# Side-chain changes in a nanobody designed against N-alpha-acetyltransferase 20

The target is N-alpha-acetyltransferase 20: MTTIRPFDVFDLFRFNNTNLDPLTETYGFTFYLQYLINHGEYFQVCEHPNGEIMGYVMGKAEGENEYWHGHVTAVTVAPTYRRLHLAARMMHALEEISELKKCYFVDLFVRVSNAVAINMYKSLGYVVYRRIIDYYSGENDEDAYDMRKALSRDPEKKSMISVKQPVTCDEIDLKD

The starting nanobody, numbered sequentially along its chain, is: EVQLVESGGGLVQAGGSLRLSCVASGIDIDDYLLAWYRQPPGNERDWVATITDWGLRYADSVKGRFTVSRDNAKNTLYLQMNSLEPEDTATYYCWDYEDDIWGQGTLVTVSS

A model of the two together, with the target as the first chain:
Amino acid sequence: MTTIRPFDVFDLFRFNNTNLDPLTETYGFTFYLQYLINHGEYFQVCEHPNGEIMGYVMGKAEGENEYWHGHVTAVTVAPTYRRLHLAARMMHALEEISELKKCYFVDLFVRVSNAVAINMYKSLGYVVYRRIIDYYSGENDEDAYDMRKALSRDPEKKSMISVKQPVTCDEIDLKD
Amino acid sequence: EVQLVESGGGLVQAGGSLRLSCVASGIDIDDYLLAWYRQPPGNERDWVATITDWGLRYADSVKGRFTVSRDNAKNTLYLQMNSLEPEDTATYYCWDYEDDIWGQGTLVTVSS
Repeated sequence: MTTIRPFDVFDLFRFNNTNLDPLTETYGFTFYLQYLINHGEYFQVCEHPNGEIMGYVMGKAEGENEYWHGHVTAVTVAPTYRRLHLAARMMHALEEISELKKCYFVDLFVRVSNAVAINMYKSLGYVVYRRIIDYYSGENDEDAYDMRKALSRDPEKKSMISVKQPVTCDEIDLKD
Repeated sequence: EVQLVESGGGLVQAGGSLRLSCVASGIDIDDYLLAWYRQPPGNERDWVATITDWGLRYADSVKGRFTVSRDNAKNTLYLQMNSLEPEDTATYYCWDYEDDIWGQGTLVTVSS
């Protein structure tokens, strides 16, 4: 039976199989530690009955007033475990944590080129809220979609009303 | 090899009902995230409905009229469409997120 549980510091020594996908963003050790210390309730792992780590989700609650929301920082499934709808389960876990924290919505950023992830988020109830110019740096910069899903505290779904004009990273820092 | 085959589309008058089927092979639908999408003529694919172990989700445009369900014994995903409107005219697809595989689609035409 697959289990979703809080990430434990010792999982840092045995979760490398989840980061083998070239499409998965990977981070330095300090970044994961910061999330454990500051946002530990959002840091969940999906564990196989044999003890193997099958995937993880990282996130946080942030914002003020009506912008209080959950943010999905990363969701990752090990290649050998992809056929068990684990990404959807971990997204659901993060959404439940965000409901308990009285958030208005959950958001995430995704590369505009990542059609598979975008379709998955849409199937879970997310919409494209705005486009962020050159959010992802690399050999060639790439835009992000800021995708949102309203939670029960936003019954009129005001947080999901899209912004048509693309924005820059500087512009999003003023409100979020 | 994973395959998804949609069926049950056709011409129906406004206010009518249709039941679409998506038969899966090569996977067990109980273990997979499956969703219904539709593509209206000349437009992009839009999400319609998703079934998960923790609930059913519907696009606002179909909520209350469409019902998604599954029969694990037949390895089949269903979409019951009631109170059909001309705006529901589209090719309907089922989608397997895990393998990024779409069926070939089944056309639904709703006449006024």

Every structure and outcome described here comes from prediction, and nothing has been measured.

## D31L

D31L is predicted to be harmless. The CDR1 aspartate only grazes the target's R83, L84 and H85, and leucine does the same, so the added hydrophobic surface seems to find little use. The starting design remains the current lead.

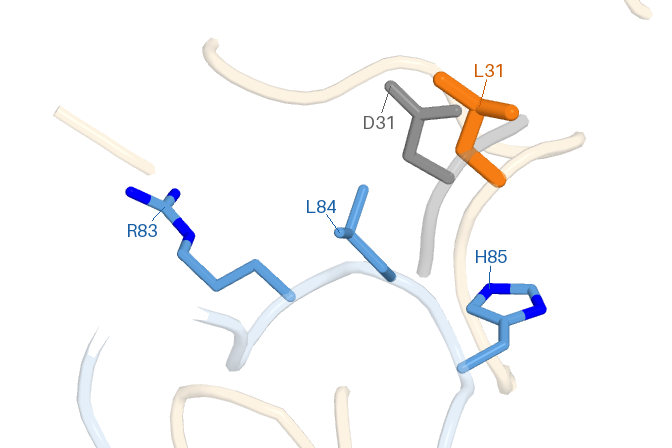
D31L beside the target's R83, L84 and H85, with the old side chain in gray, the new one in orange and target residues in blue. These views use one predicted model apiece and draw its polar contacts as dashes; some don't hold up in repeat predictions, and the text doesn't count them.

## Y97K

Y97K is predicted to be very harmful and is discarded. The CDR3 tyrosine rests against the target's A87, V116 and M120, whereas the lysine mutant cannot be placed reliably. A flexible, charged side chain is probably a poor substitute for a ring on this nonpolar patch.

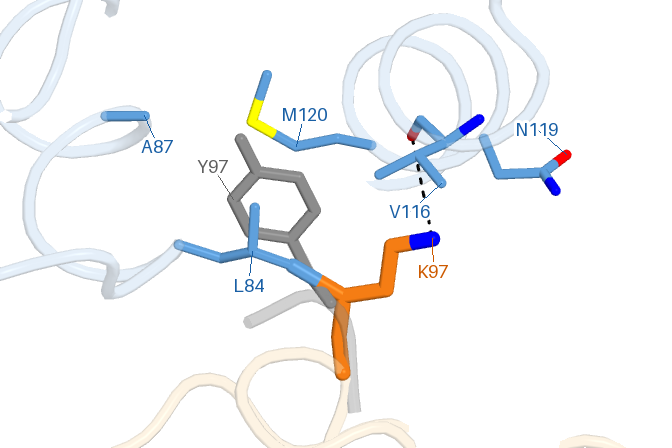
Y97K with the target's L84, A87, V116, N119 and M120.

## Y32F + Y97W

Together, Y32F + Y97W are predicted to be harmless. In CDR1, phenylalanine keeps the tyrosine's contact with the target's R83, and its backbone gains a hydrogen bond to H85. Tryptophan covers the target's A87 and M120 but loses V116, while the binder's T50 settles against the target's S123. Gains and losses may cancel, and neither change is kept.

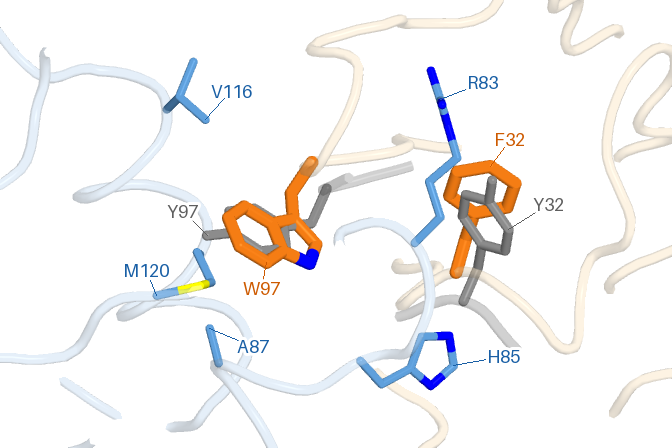
Y32F + Y97W with the target's R83, H85, A87, V116 and M120.

## W95S

The prediction for W95S is that it is very harmful, and the current lead stands. This CDR3 tryptophan lies against the target's N119 and M120; with serine, the binding geometry becomes uncertain. A small hydroxyl side chain presumably cannot replace the broad face of the indole.

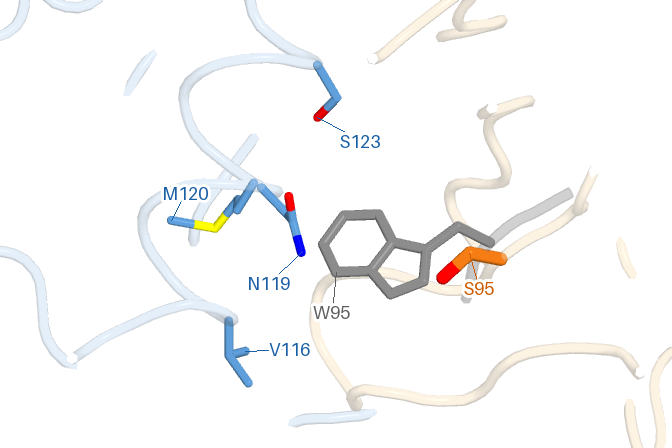
W95S with the target's V116, N119, M120 and S123.

## D53L

D53L is predicted to be harmful and is not retained. The CDR2 aspartate forms a salt bridge with the target's R89, which leucine cannot do, and the mutant has no dependable docking position. The loss of a charged partner for the arginine is a plausible cause.

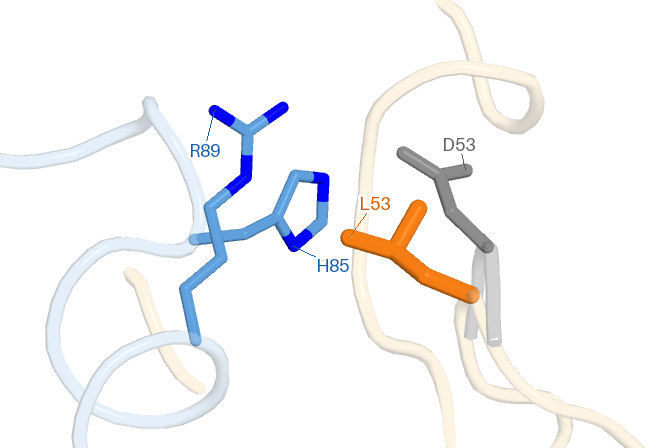
D53L with the target's H85 and R89.

## W54E + W95H

The pair W54E + W95H is predicted to be very harmful and is dropped. In CDR2, W54 lies across the target's A88, R89 and H92 and hydrogen-bonds to H92, while the binder's W95 covers the target's N119 and M120. With both replaced by smaller, more polar residues, no trustworthy complex emerges. Lost aromatic surface is the likely reason, though the damage cannot be divided between the changes.

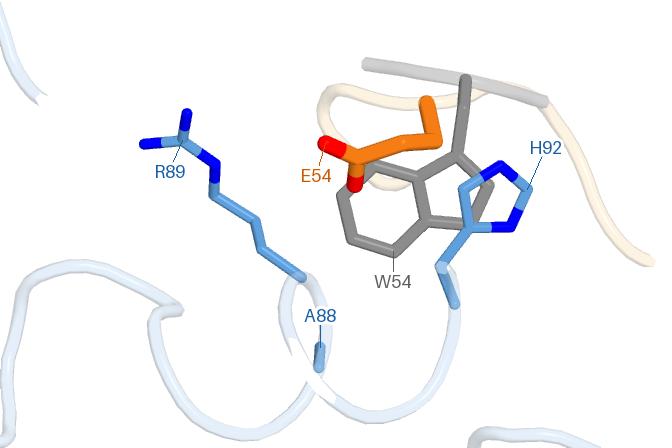
W54E with the target's A88, R89 and H92.

## D31N + D53N

D31N + D53N is predicted to be very harmful, so the current lead is unchanged. Asparagine preserves aspartate's approximate shape but removes its charge, and the mutant's position on the target is unresolved. The binder's D31 only skims the target's R83, L84 and H85, whereas D53 pairs with R89. Losing that salt bridge would fit the D53L result, but this mutant does not isolate it.

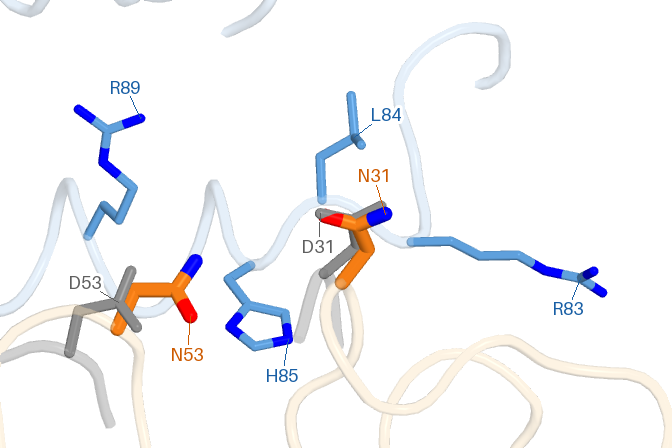
D31N + D53N with the target's R83, L84, H85 and R89.

## E98L

In CDR3, E98L is predicted to be harmful and is set aside. The glutamate lies along the target's R83 and hydrogen-bonds to the backbone of H85. Leucine's side chain cannot accept that bond, which may explain why the mutant lacks a well-defined placement.

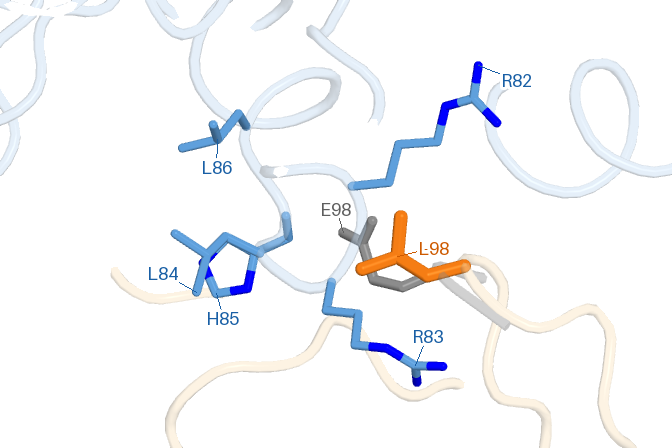
E98L with the target's R82, R83, L84, H85 and L86.

## D31T

D31T is predicted to be harmless. Where aspartate only brushes the target's R83, L84 and H85, the threonine's backbone makes a hydrogen bond to H85. The binder's T50 also comes against the target's S123. These additions bring no evident advantage, and the starting design stays the current lead.

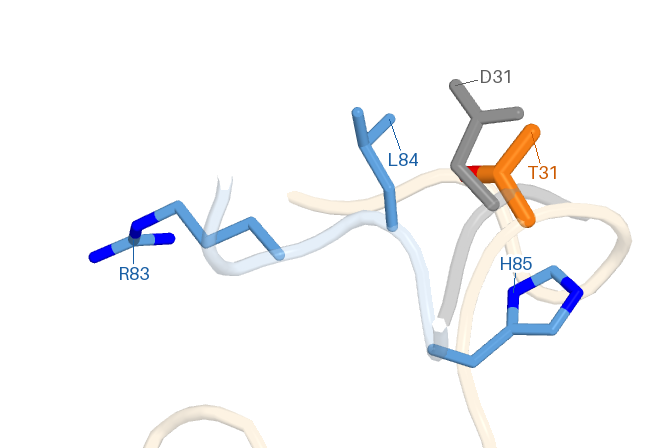
D31T with the target's R83, L84 and H85.

## Y32H + Y97W

Y32H + Y97W is predicted to be helpful and becomes the current lead. Histidine gives up the tyrosine's packing against the target's R83, making only glancing contact with R83 and H85. Tryptophan again reaches the target's A87 and M120 but not V116. The binder's T50 and E98 gain packing against the target's S123 and H85, respectively.

This mutant differs from Y32F + Y97W only at position 32, which points to histidine as the source of the gain. Its own sparse contacts do not explain why, although a smaller ring might let neighboring residues settle.

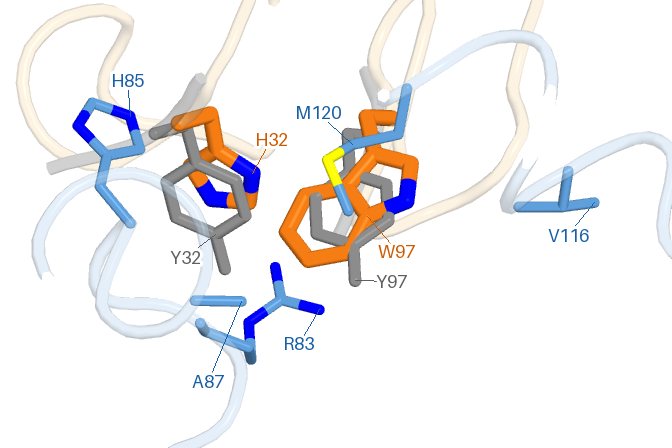
Y32H + Y97W with the target's R83, H85, A87, V116 and M120.

## W97Y

Restoring tyrosine with W97Y is predicted to be helpful. The ring regains the target's V116 while keeping A87 and M120, suggesting that it fits this patch better than tryptophan. The binder's L33 now meets the target's A88, and E98 trades packing on the target's H85 for R82. A hydrogen bond from the binder's D31 backbone to H85 is lost, as is the salt bridge from the binder's D99 to the target's R83. This mutant, carrying only Y32H relative to the start, becomes the current lead.

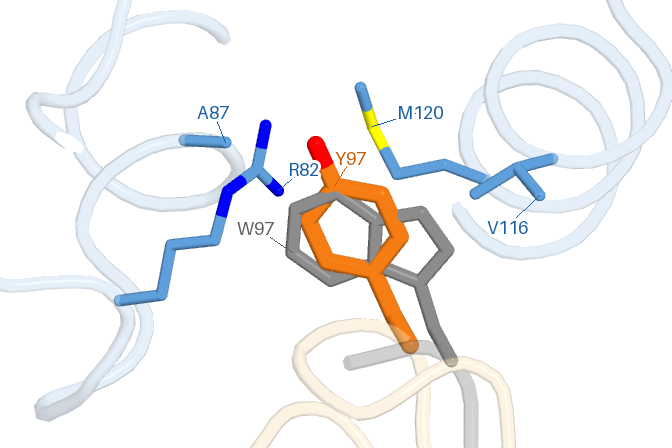
W97Y with the target's R82, A87, V116 and M120.

## H32R

H32R is predicted to be harmful, and histidine stays. In the current lead, the H32 backbone hydrogen-bonds to the target's H85, which arginine hardly reaches. The binder's D31 loses its backbone-to-backbone bonds with the target's L84 and H85, and L33 leaves the target's A88. A new bond from the D31 backbone to H85 does not compensate, nor does added packing of the binder's Y37 and D60 on the target's K122 and K157. A long, positive side chain near the target's R82 and R83 may unsettle CDR1.

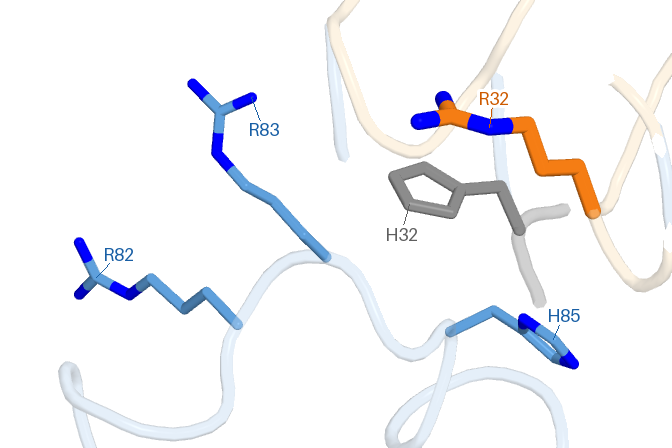
H32R with the target's R82, R83 and H85.

## W54H

The smaller ring introduced by W54H is predicted to be harmful. Histidine still lies against the target's R89 and H92, but loses both the contact with A88 and the hydrogen bond to H92. Tryptophan's reach and its indole NH probably both matter, and it is retained.

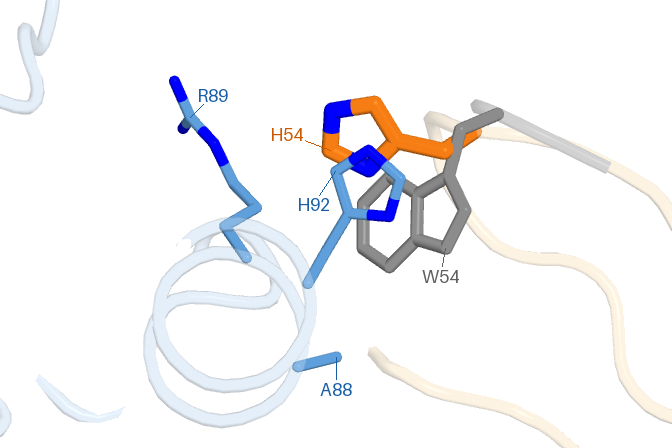
W54H with the target's A88, R89 and H92.

## D31Y

D31Y is predicted to be very harmful and is rejected. In the current lead, D31 forms a salt bridge with the target's R83 and backbone-to-backbone hydrogen bonds with L84 and H85. Tyrosine keeps backbone bonding to H85 but loses the links to R83 and L84. The binder's D99 takes over the salt bridge and E98 gains packing on the target's H85, without rescuing the mutant. Position 31 appears less tolerant now that it is engaged than when it accepted leucine or threonine.

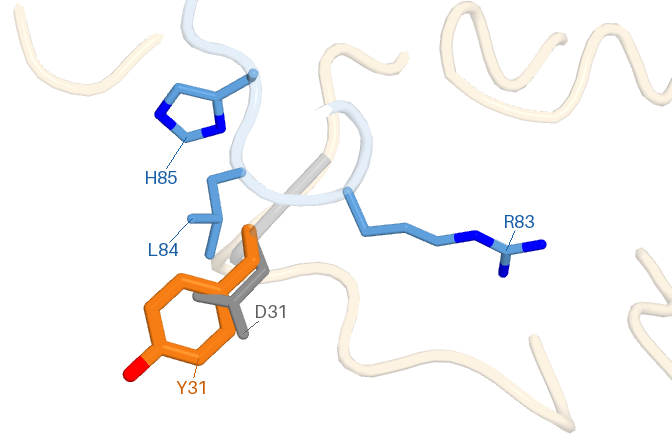
D31Y with the target's R83, L84 and H85.

## D31P

Proline at this position, D31P, is predicted to be very harmful, so aspartate remains. The salt bridge to the target's R83 and the backbone pairing with L84 and H85 give way to a bond from the proline backbone to H85. The binder's D99 and E98 engage R83, but E98 leaves the target's R82 and the binder's L33 leaves A88. Proline has neither a charge nor a backbone NH, and its rigidity may further distort the loop.

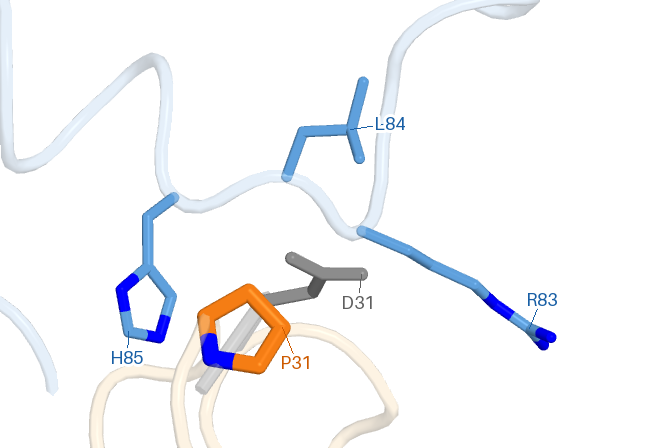
D31P with the target's R83, L84 and H85.

## R57H

R57H is predicted to be helpful and joins Y32H in the current lead. The CDR2 arginine rests on the target's L124 and hydrogen-bonds to its backbone, but also sits near the target's positively charged K149. Histidine, shorter and largely neutral, makes no persistent contact with the target. Relief of charge repulsion may outweigh the lost contacts.

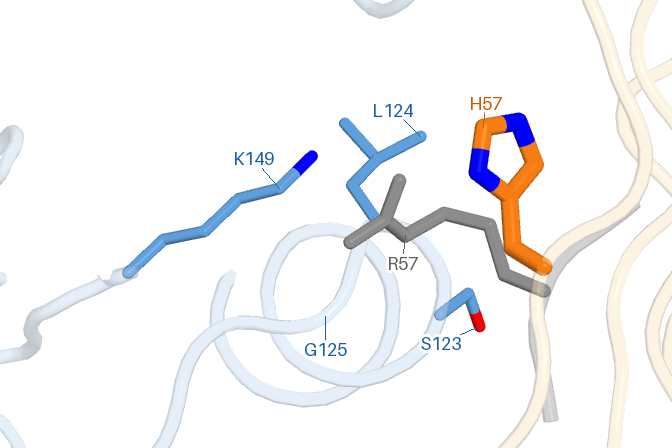
R57H with the target's S123, L124, G125 and K149.

## L33Q + T50D

L33Q + T50D is predicted to be very harmful and is not carried forward. In CDR1, L33 nestles against the target's A88 and L124; in CDR2, T50 hydrogen-bonds to the backbone of the target's S123. The mutant cannot be docked with confidence. Glutamine brings polarity to a nonpolar contact, and aspartate's side chain cannot donate a bond to a backbone carbonyl, so either or both could be responsible.

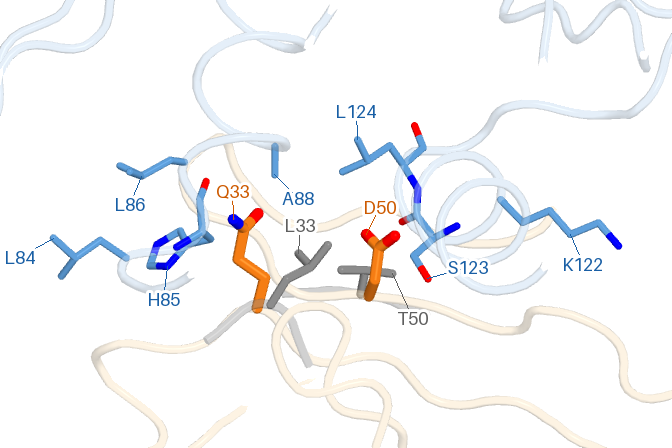
L33Q + T50D laid onto the earlier design's pose, with the target's L84, H85, L86, A88, K122, S123 and L124.

## The resulting design

The best design overall carries Y32H + R57H, is predicted to be much better than the start, and has a confidently modelled interface.

Its sequence is: EVQLVESGGGLVQAGGSLRLSCVASGIDIDDHLLAWYRQPPGNERDWVATITDWGLHYADSVKGRFTVSRDNAKNTLYLQMNSLEPEDTATYYCWDYEDDIWGQGTLVTVSS

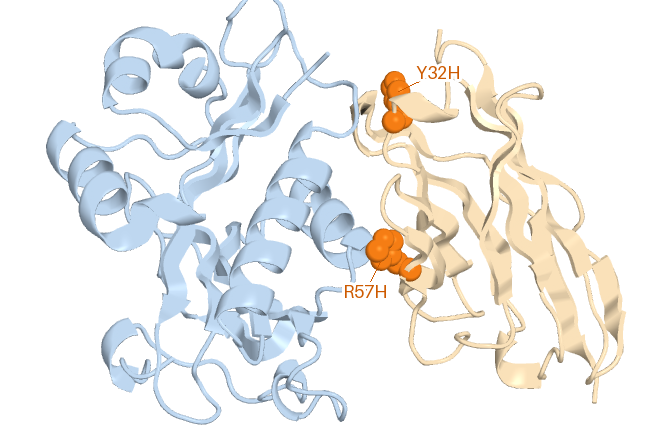
The final complex, with the target in pale blue, the binder in pale orange and side chains that differ from the start as orange spheres.

## What this target wants from a binder

The predictions favor aromatic side chains against the target's helices: tryptophan at binder position 54 for A88, R89 and H92, tryptophan at 95 for N119 and M120, and tyrosine at 97 for A87, V116 and M120. They also favor keeping the binder's L33 and T50, although these are tested only together. The binder's Y37, W47, D60 and D100 contribute modelled contacts but are untested.

Around the target's R82 to H85 loop and nearby R89, the predictions favor the binder's acidic D31, D53 and E98. Their partners shift between models: in the final one, D31 packs on the target's L84 and keeps its backbone pairing, while D53 hydrogen-bonds to H85. Histidine is preferred at binder positions 32 and 57, where arginine would lie near positive target residues.

The changes to avoid, on these predictions, are shrinking either of the tryptophans at binder positions 54 and 95, placing lysine at 97, replacing the acids at 53 or 98 with leucine, and putting tyrosine or proline at 31 once it engages the target's loop.